Refining a nanobody against a PadR-like regulator

The target is a PadR-like family transcriptional regulator from Eubacteriales.

Target sequence: MKGSFFCVDNYIGLRYNNITDSDISDGDLAVEVFILPESSERGALTEAVFYILLSLYTPMHGYGIMQNVSRLSGGRVNLGAGTLYGALNTLLEKSWIHALQTDKDSRKKEYVITPLGQTAAQAEMERLKELLENARQIIGGQLQ

Starting nanobody, numbered sequentially along the chain: EVQLVESGGGLVQAGGSLRLSCVASGIISSDSVLAWYRQPPGNERDWVATIVSDRTAYADSVKGRFTVSRDNAKNTLYLQMNSLEPEDTATYYCWDNKNSIWGQGTLVTVSS

Predicted complex (target, then binder):
Amino acid sequence: MKGSFFCVDNYIGLRYNNITDSDISDGDLAVEVFILPESSERGALTEAVFYILLSLYTPMHGYGIMQNVSRLSGGRVNLGAGTLYGALNTLLEKSWIHALQTDKDSRKKEYVITPLGQTAAQAEMERLKELLENARQIIGGQLQ
Amino acid sequence: EVQLVESGGGLVQAGGSLRLSCVASGIISSDSVLAWYRQPPGNERDWVATIVSDRTAYADSVKGRFTVSRDNAKNTLYLQMNSLEPEDTATYYCWDNKNSIWGQGTLVTVSS
Repeated sequence: MKGSFFCVDNYIGLRYNNITDSDISDGDLAVEVFILPESSERGALTEAVFYILLSLYTPMHGYGIMQNVSRLSGGRVNLGAGTLYGALNTLLEKSWIHALQTDKDSRKKEYVITPLGQTAAQAEMERLKELLENARQIIGGQLQ
Repeated sequence: EVQLVESGGGLVQAGGSLRLSCVASGIISSDSVLAWYRQPPGNERDWVATIVSDRTAYADSVKGRFTVSRDNAKNTLYLQMNSLEPEDTATYYCWDNKNSIWGQGTLVTVSS
């Protein structure tokens, strides 16, 4: 079951699978989600995975990704090579990123985000916006 | 606002060649990530090729037969398809990473 969503079939949005189209009619995902509440769509992305995806809106090799994630996180996320390449392999299997061909030049392998990966990053951004909005209402006296 | 329009599709015999074009109506920077995807009848959209600056990447199924290129002065992305096979029959789409947009597609049919 590959992430059917509103829509365009596989581009979407497993991420919102807390969204239940409880009255799901048929393969429309916006709808479908709802068989297994959120097993395949469980997850918030970790901060590391999110920043890796965001870094790969620009083609980038592994060392560059590590530097970019550290910078975006203000130094809080410092990926070691093993953790980085484990995450990259997972993202490759999900087809959220592609490896750019380096056959002619093996000096460095670059990665780049795909449309499906962009959908995942956008879904995470929307999740974070919702969390922030709820937190602002509850924390209260500093509504901003 | 950027829009993408593909052209160049059509009917071609196996072994033949076609060149697809994708013209952008807005500004596409030279470092934009542009790609071709294809959707065979009844199937999901599959990646074909990506180009960014002077680097390219290809799906294994098309390596050696297809070449992606771009002409920045014309805001145009190209896909040269050689040695076409019936399995290459699909609607071909271009995609622009920066603006997260797809073209409307151009149909390629490869007959035996």

Every structure and binding outcome here is a computer prediction, not a measurement.

The starting design is our first parent, and its CDR2 residue R55 forms a salt bridge with target E110. Could you check whether R55→Q gives the target a stronger predicted partner?

Prediction: No, an equivalent one, so the parent stays. In a shifted pose, Q55 hydrogen-bonds to E110 and rests against target L100 and T102. These contacts may make up for the lost charge.

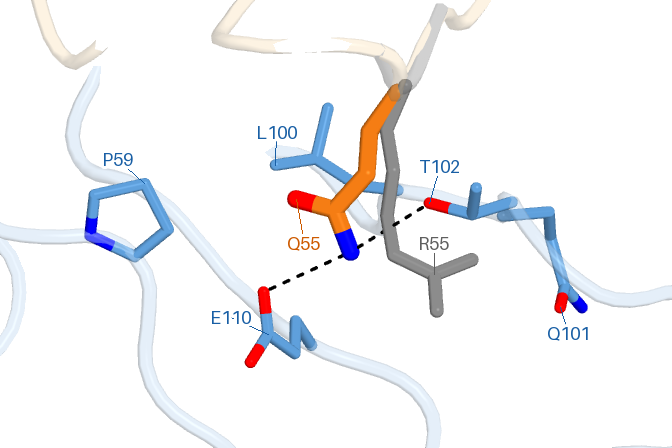
R55→Q near target L100, T102 and E110, with the old side chain overlaid in gray, the new one in orange and target residues in blue. The close-ups each come from a single predicted structure, whose polar contacts are dashed; the discussion ignores those that don't recur across predictions.

In CDR1, V33 lies against target P59 and V112, while R55 pairs with target E110. So, V33→T + R55→K: good idea or bad idea for modelled binding?

Prediction: Neither, really. Binding holds steady, and we keep the parent. The pose moves, T33 touches only V112, and binder V52 picks up target L100. Lysine preserves the salt bridge, which probably helps the pair pass unpenalized.

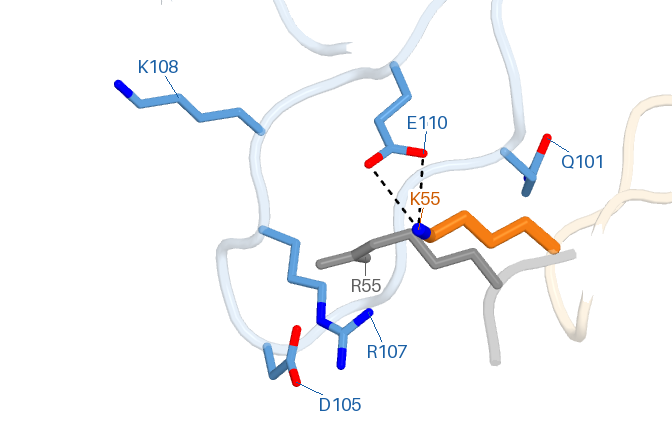
R55→K near target K108 and E110.

N99, in CDR3, has no lasting contact with the target. In what direction, if any, would N99→R move predicted binding?

Prediction: No direction; it stays put, as does the parent. Although the pose shifts, arginine finds no steady partner either, so its charge presumably has little to act on.

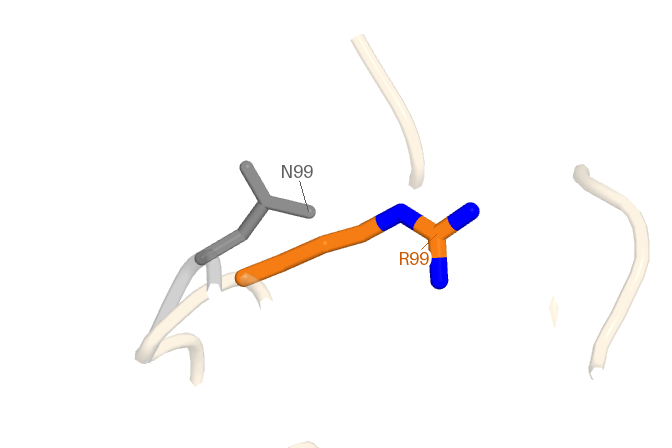
N99→R, with no target residue close enough to draw.

T50 in CDR2 touches target L100, and S100 in CDR3 hydrogen-bonds to target Q118. Would T50→L + S100→N make a stronger predicted partner than the parent?

Prediction: No, a comparable one, and neither change is kept. In the altered pose, L50 still meets target L100, but binder N100 merely leans on Q118, and binder N97 loses its side-chain hydrogen bond to that glutamine. Leucine's larger nonpolar surface might offset the polar losses.

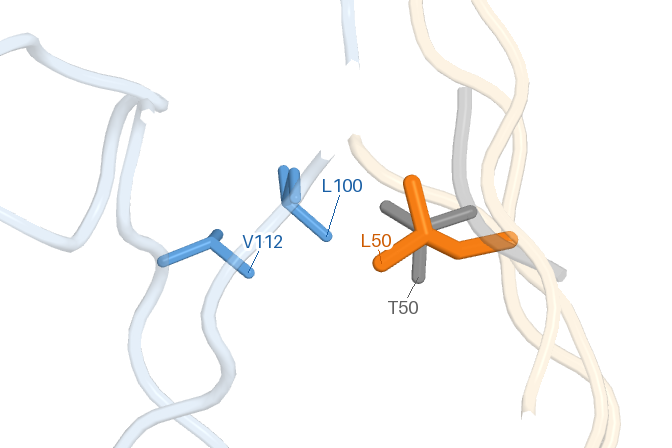
T50→L beside target L100 and V112.

Take the same binder residues, T50 on target L100 and S100 bonded to target Q118. Is T50→S + S100→V a good or a bad idea for modelled binding?

Prediction: A bad idea; binding drops, and the parent stands. No reliable pose emerges. Serine offers less packing surface and valine's side chain cannot hydrogen-bond, so either change, or both, could be responsible.

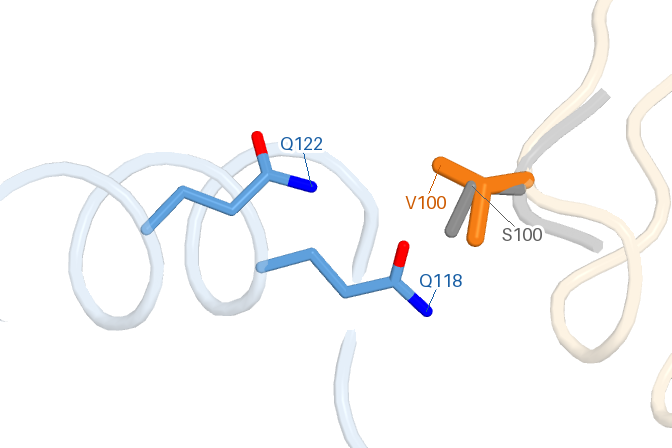
S100→V near target Q118 and Q122.

Return to binder V33, which sits against target P59 and V112. Which way, if any, would V33→I move predicted binding?

Prediction: Upward, and this mutant becomes the parent. I33 keeps V112 and touches target Y57 in place of P59. One extra carbon probably fills this hydrophobic patch better, even though binder T50 loses target L100 and binder N97 loses its side-chain bond to target Q118.

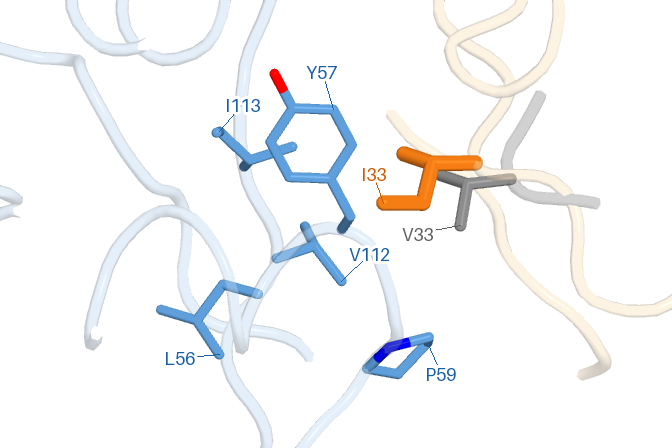
V33→I among target Y57, P59 and V112.

In this parent, R55 lies along target L100 and T102 as well as pairing with E110. Can you tell whether R55→Y gives the target a stronger predicted partner?

Prediction: No, a far weaker one, which we discard. The model cannot place it with confidence. Arginine, lysine and glutamine all offer E110 a polar tip on a flexible chain, something a rigid ring may be unable to do.

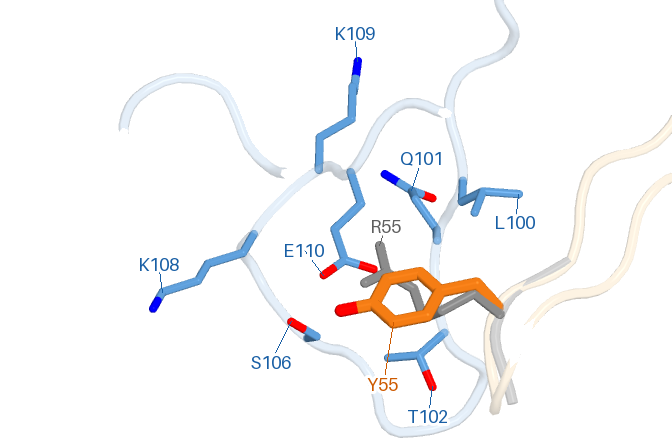
R55→Y overlaid on the parent's pose, near target L100, T102 and E110.

Neither D54 nor Y58, both in CDR2, keeps up a contact with the target. What about D54→G + Y58→F: good or bad for modelled binding?

Prediction: Good; affinity rises, and both changes pass into the new parent. Neither new residue steadily touches the target, so contacts do not explain the gain. Glycine might let the loop turn more easily, but we cannot credit either change alone.

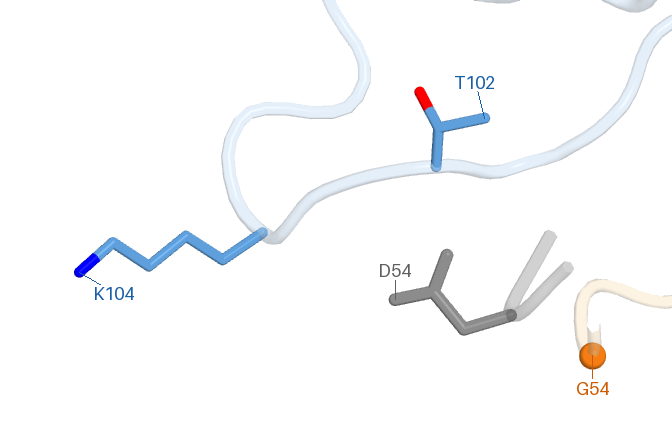
D54→G near target T102 and K104.

Binder S100 now hydrogen-bonds to target Q122, one helical turn beyond Q118. In what direction, if any, would S100→R push predicted binding?

Prediction: Steeply downward, so serine stays. There is no trustworthy pose to inspect. Arginine may be too long for a spot so close to the helix, or its positive charge may be unwelcome.

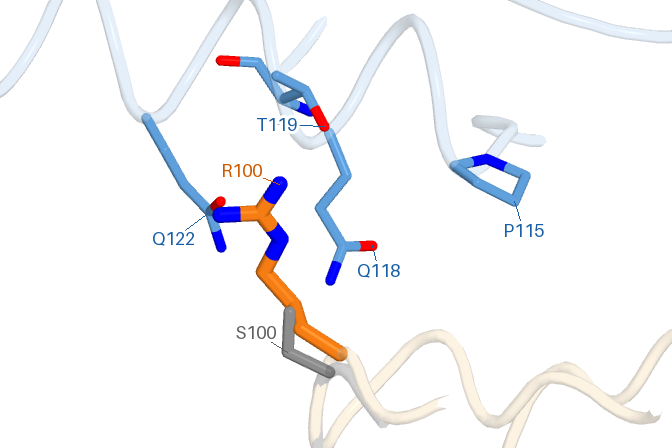
S100→R overlaid on the parent's pose, near target Q118 and Q122.

N97, in CDR3, hydrogen-bonds through its backbone to target Q118. Would N97→F give the target a stronger predicted partner?

Prediction: No, a much weaker one with no dependable pose, and the parent is unchanged. Phenylalanine has the same backbone, so the trouble presumably lies in swapping a compact polar amide for a bulky ring.

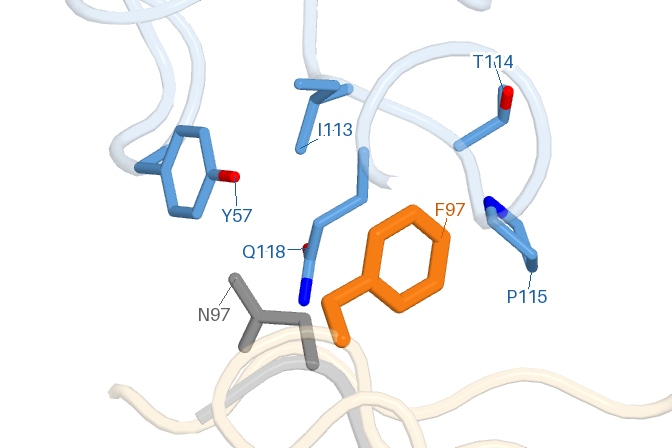
N97→F overlaid on the parent's pose, near target Y57 and Q118.

Binder I33 rests on target Y57 and V112. Now, I33→W: good idea or bad idea for modelled binding?

Prediction: Bad idea; binding drops sharply, and we retain isoleucine. W33 touches target P59, V112 and I113 but leaves Y57. Meanwhile, binder W95 loses target T114, and binder S100 loses its bond to target Q122. The large ring probably disturbs the neighboring CDR3 contacts.

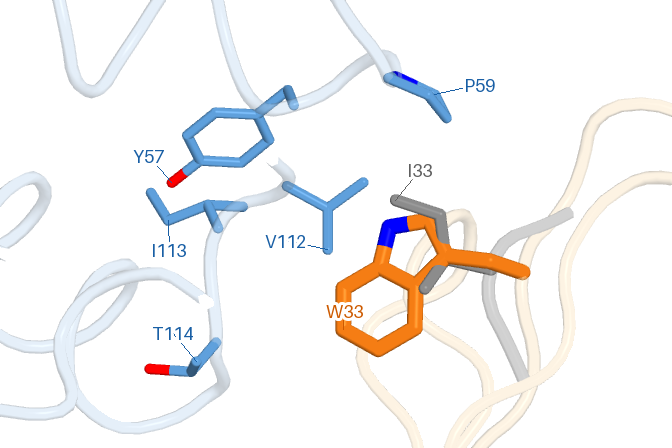
I33→W, old binder overlaid, among target Y57, P59, V112 and I113.

Binder R55 currently touches target P59 and pairs with E110, while the backbone of binder N97 bonds to target Q118. Where, if anywhere, would R55→F + N97→A take predicted binding?

Prediction: Far downward, and both changes are dropped. The mutant has no convincing pose. Phenylalanine cannot form the salt bridge and alanine lacks the amide. Each position has already suffered from a lone substitution, so we cannot divide the blame.

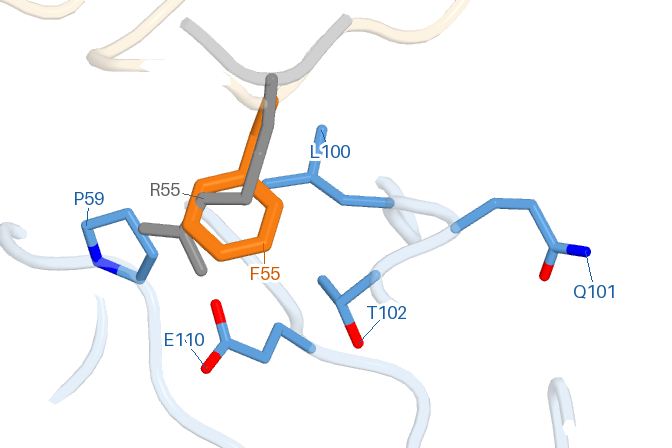
R55→F overlaid on the parent's pose, near target P59, L100 and E110.

V52, in CDR2, nestles against target P59 and L100. Could you check whether V52→Y makes a stronger predicted partner?

Prediction: No, a far weaker one, so valine remains. Tyrosine keeps those contacts, but the pose shifts and binder S100 loses target Q122. Elsewhere, binder I33 gains target P59, T50 regains target L100, and N97 recovers its side-chain bond to target Q118. The contacts alone do not explain so large a fall; perhaps the ring forces a poorer overall fit.

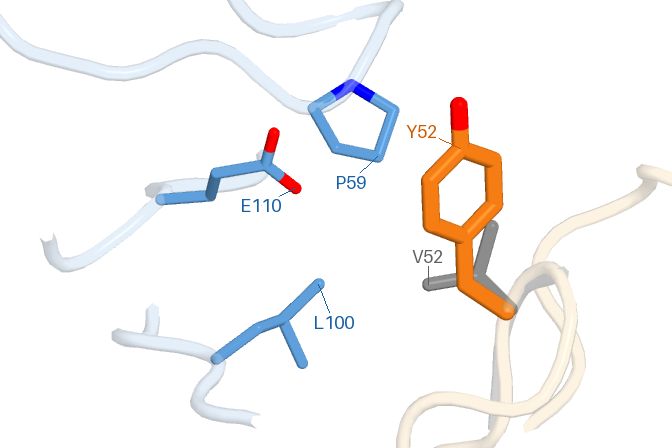
V52→Y, old binder overlaid, beside target P59 and L100.

Consider again binder S100, hydrogen-bonded to target Q122. Is S100→D a good idea or a bad one for modelled binding?

Prediction: A good idea; affinity rises, and this mutant takes over as parent. D100 keeps the bond to Q122, and as the pose adjusts, binder N97 regains its side-chain bond to target Q118. A short carboxylate probably accepts a hydrogen bond from glutamine well. Asparagine showed no gain, though in an earlier parent and alongside another change.

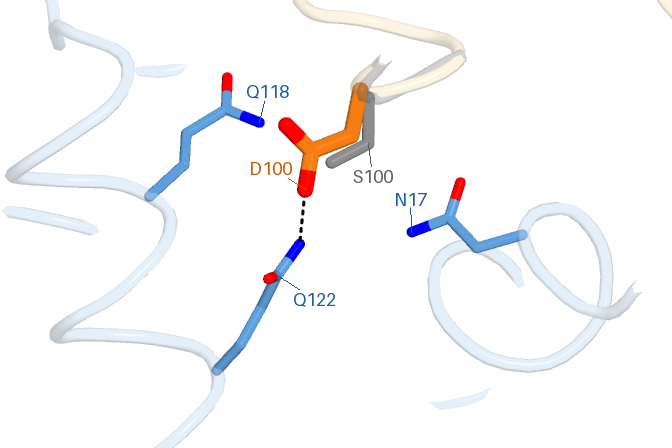
S100→D, old binder overlaid, near target Q118 and Q122.

Binder N97 now lies against target Q118, bonding through both backbone and side chain. In what direction, if any, would N97→E move predicted binding?

Prediction: Sharply downward, so asparagine stays. No credible pose is found. Glutamate is longer, cannot donate a side-chain hydrogen bond, and adds a negative charge close to binder D100. Any of these might upset the fit.

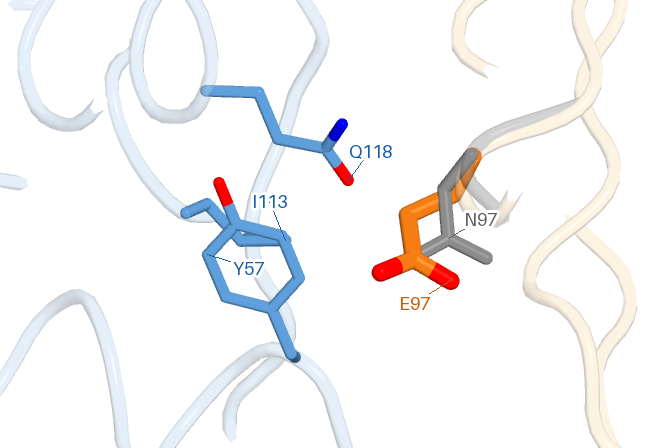
N97→E overlaid on the parent's pose, near target Y57, I113 and Q118.

The best design overall carries V33→I + D54→G + Y58→F + S100→D. It is predicted to bind far better than the starting nanobody, with a confidently modelled interface.

Final sequence: EVQLVESGGGLVQAGGSLRLSCVASGIISSDSILAWYRQPPGNERDWVATIVSGRTAFADSVKGRFTVSRDNAKNTLYLQMNSLEPEDTATYYCWDNKNDIWGQGTLVTVSS

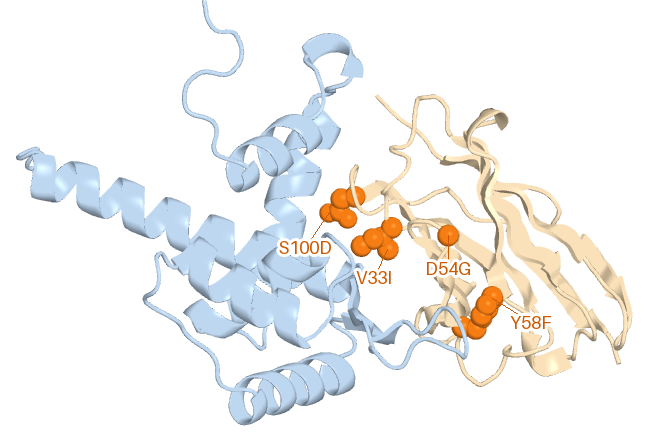
The final complex, with the target in pale blue, the binder in pale orange and the changed side chains as orange spheres.

What does this target want from a binder? The predictions favor medium-sized aliphatic side chains on its hydrophobic patch: isoleucine at binder 33 against target Y57 and V112, and valine at binder 52 against target P59 and L100. Binder A57 also meets target L100. The binder's aromatics supply further packing, though none of these was varied: W47 on target H98, and Y37, W95 and W102 around target P115.

At the polar sites, the predictions favor a flexible hydrogen-bond donor at binder 55 for target E110, asparagine at binder 97 for target Q118, and aspartate at binder 100 for target Q122. They also favor binder G54 with F58, tested only together. They argue against aromatic replacements at binder 33, 52, 55 and 97, glutamate at 97, and arginine at 100.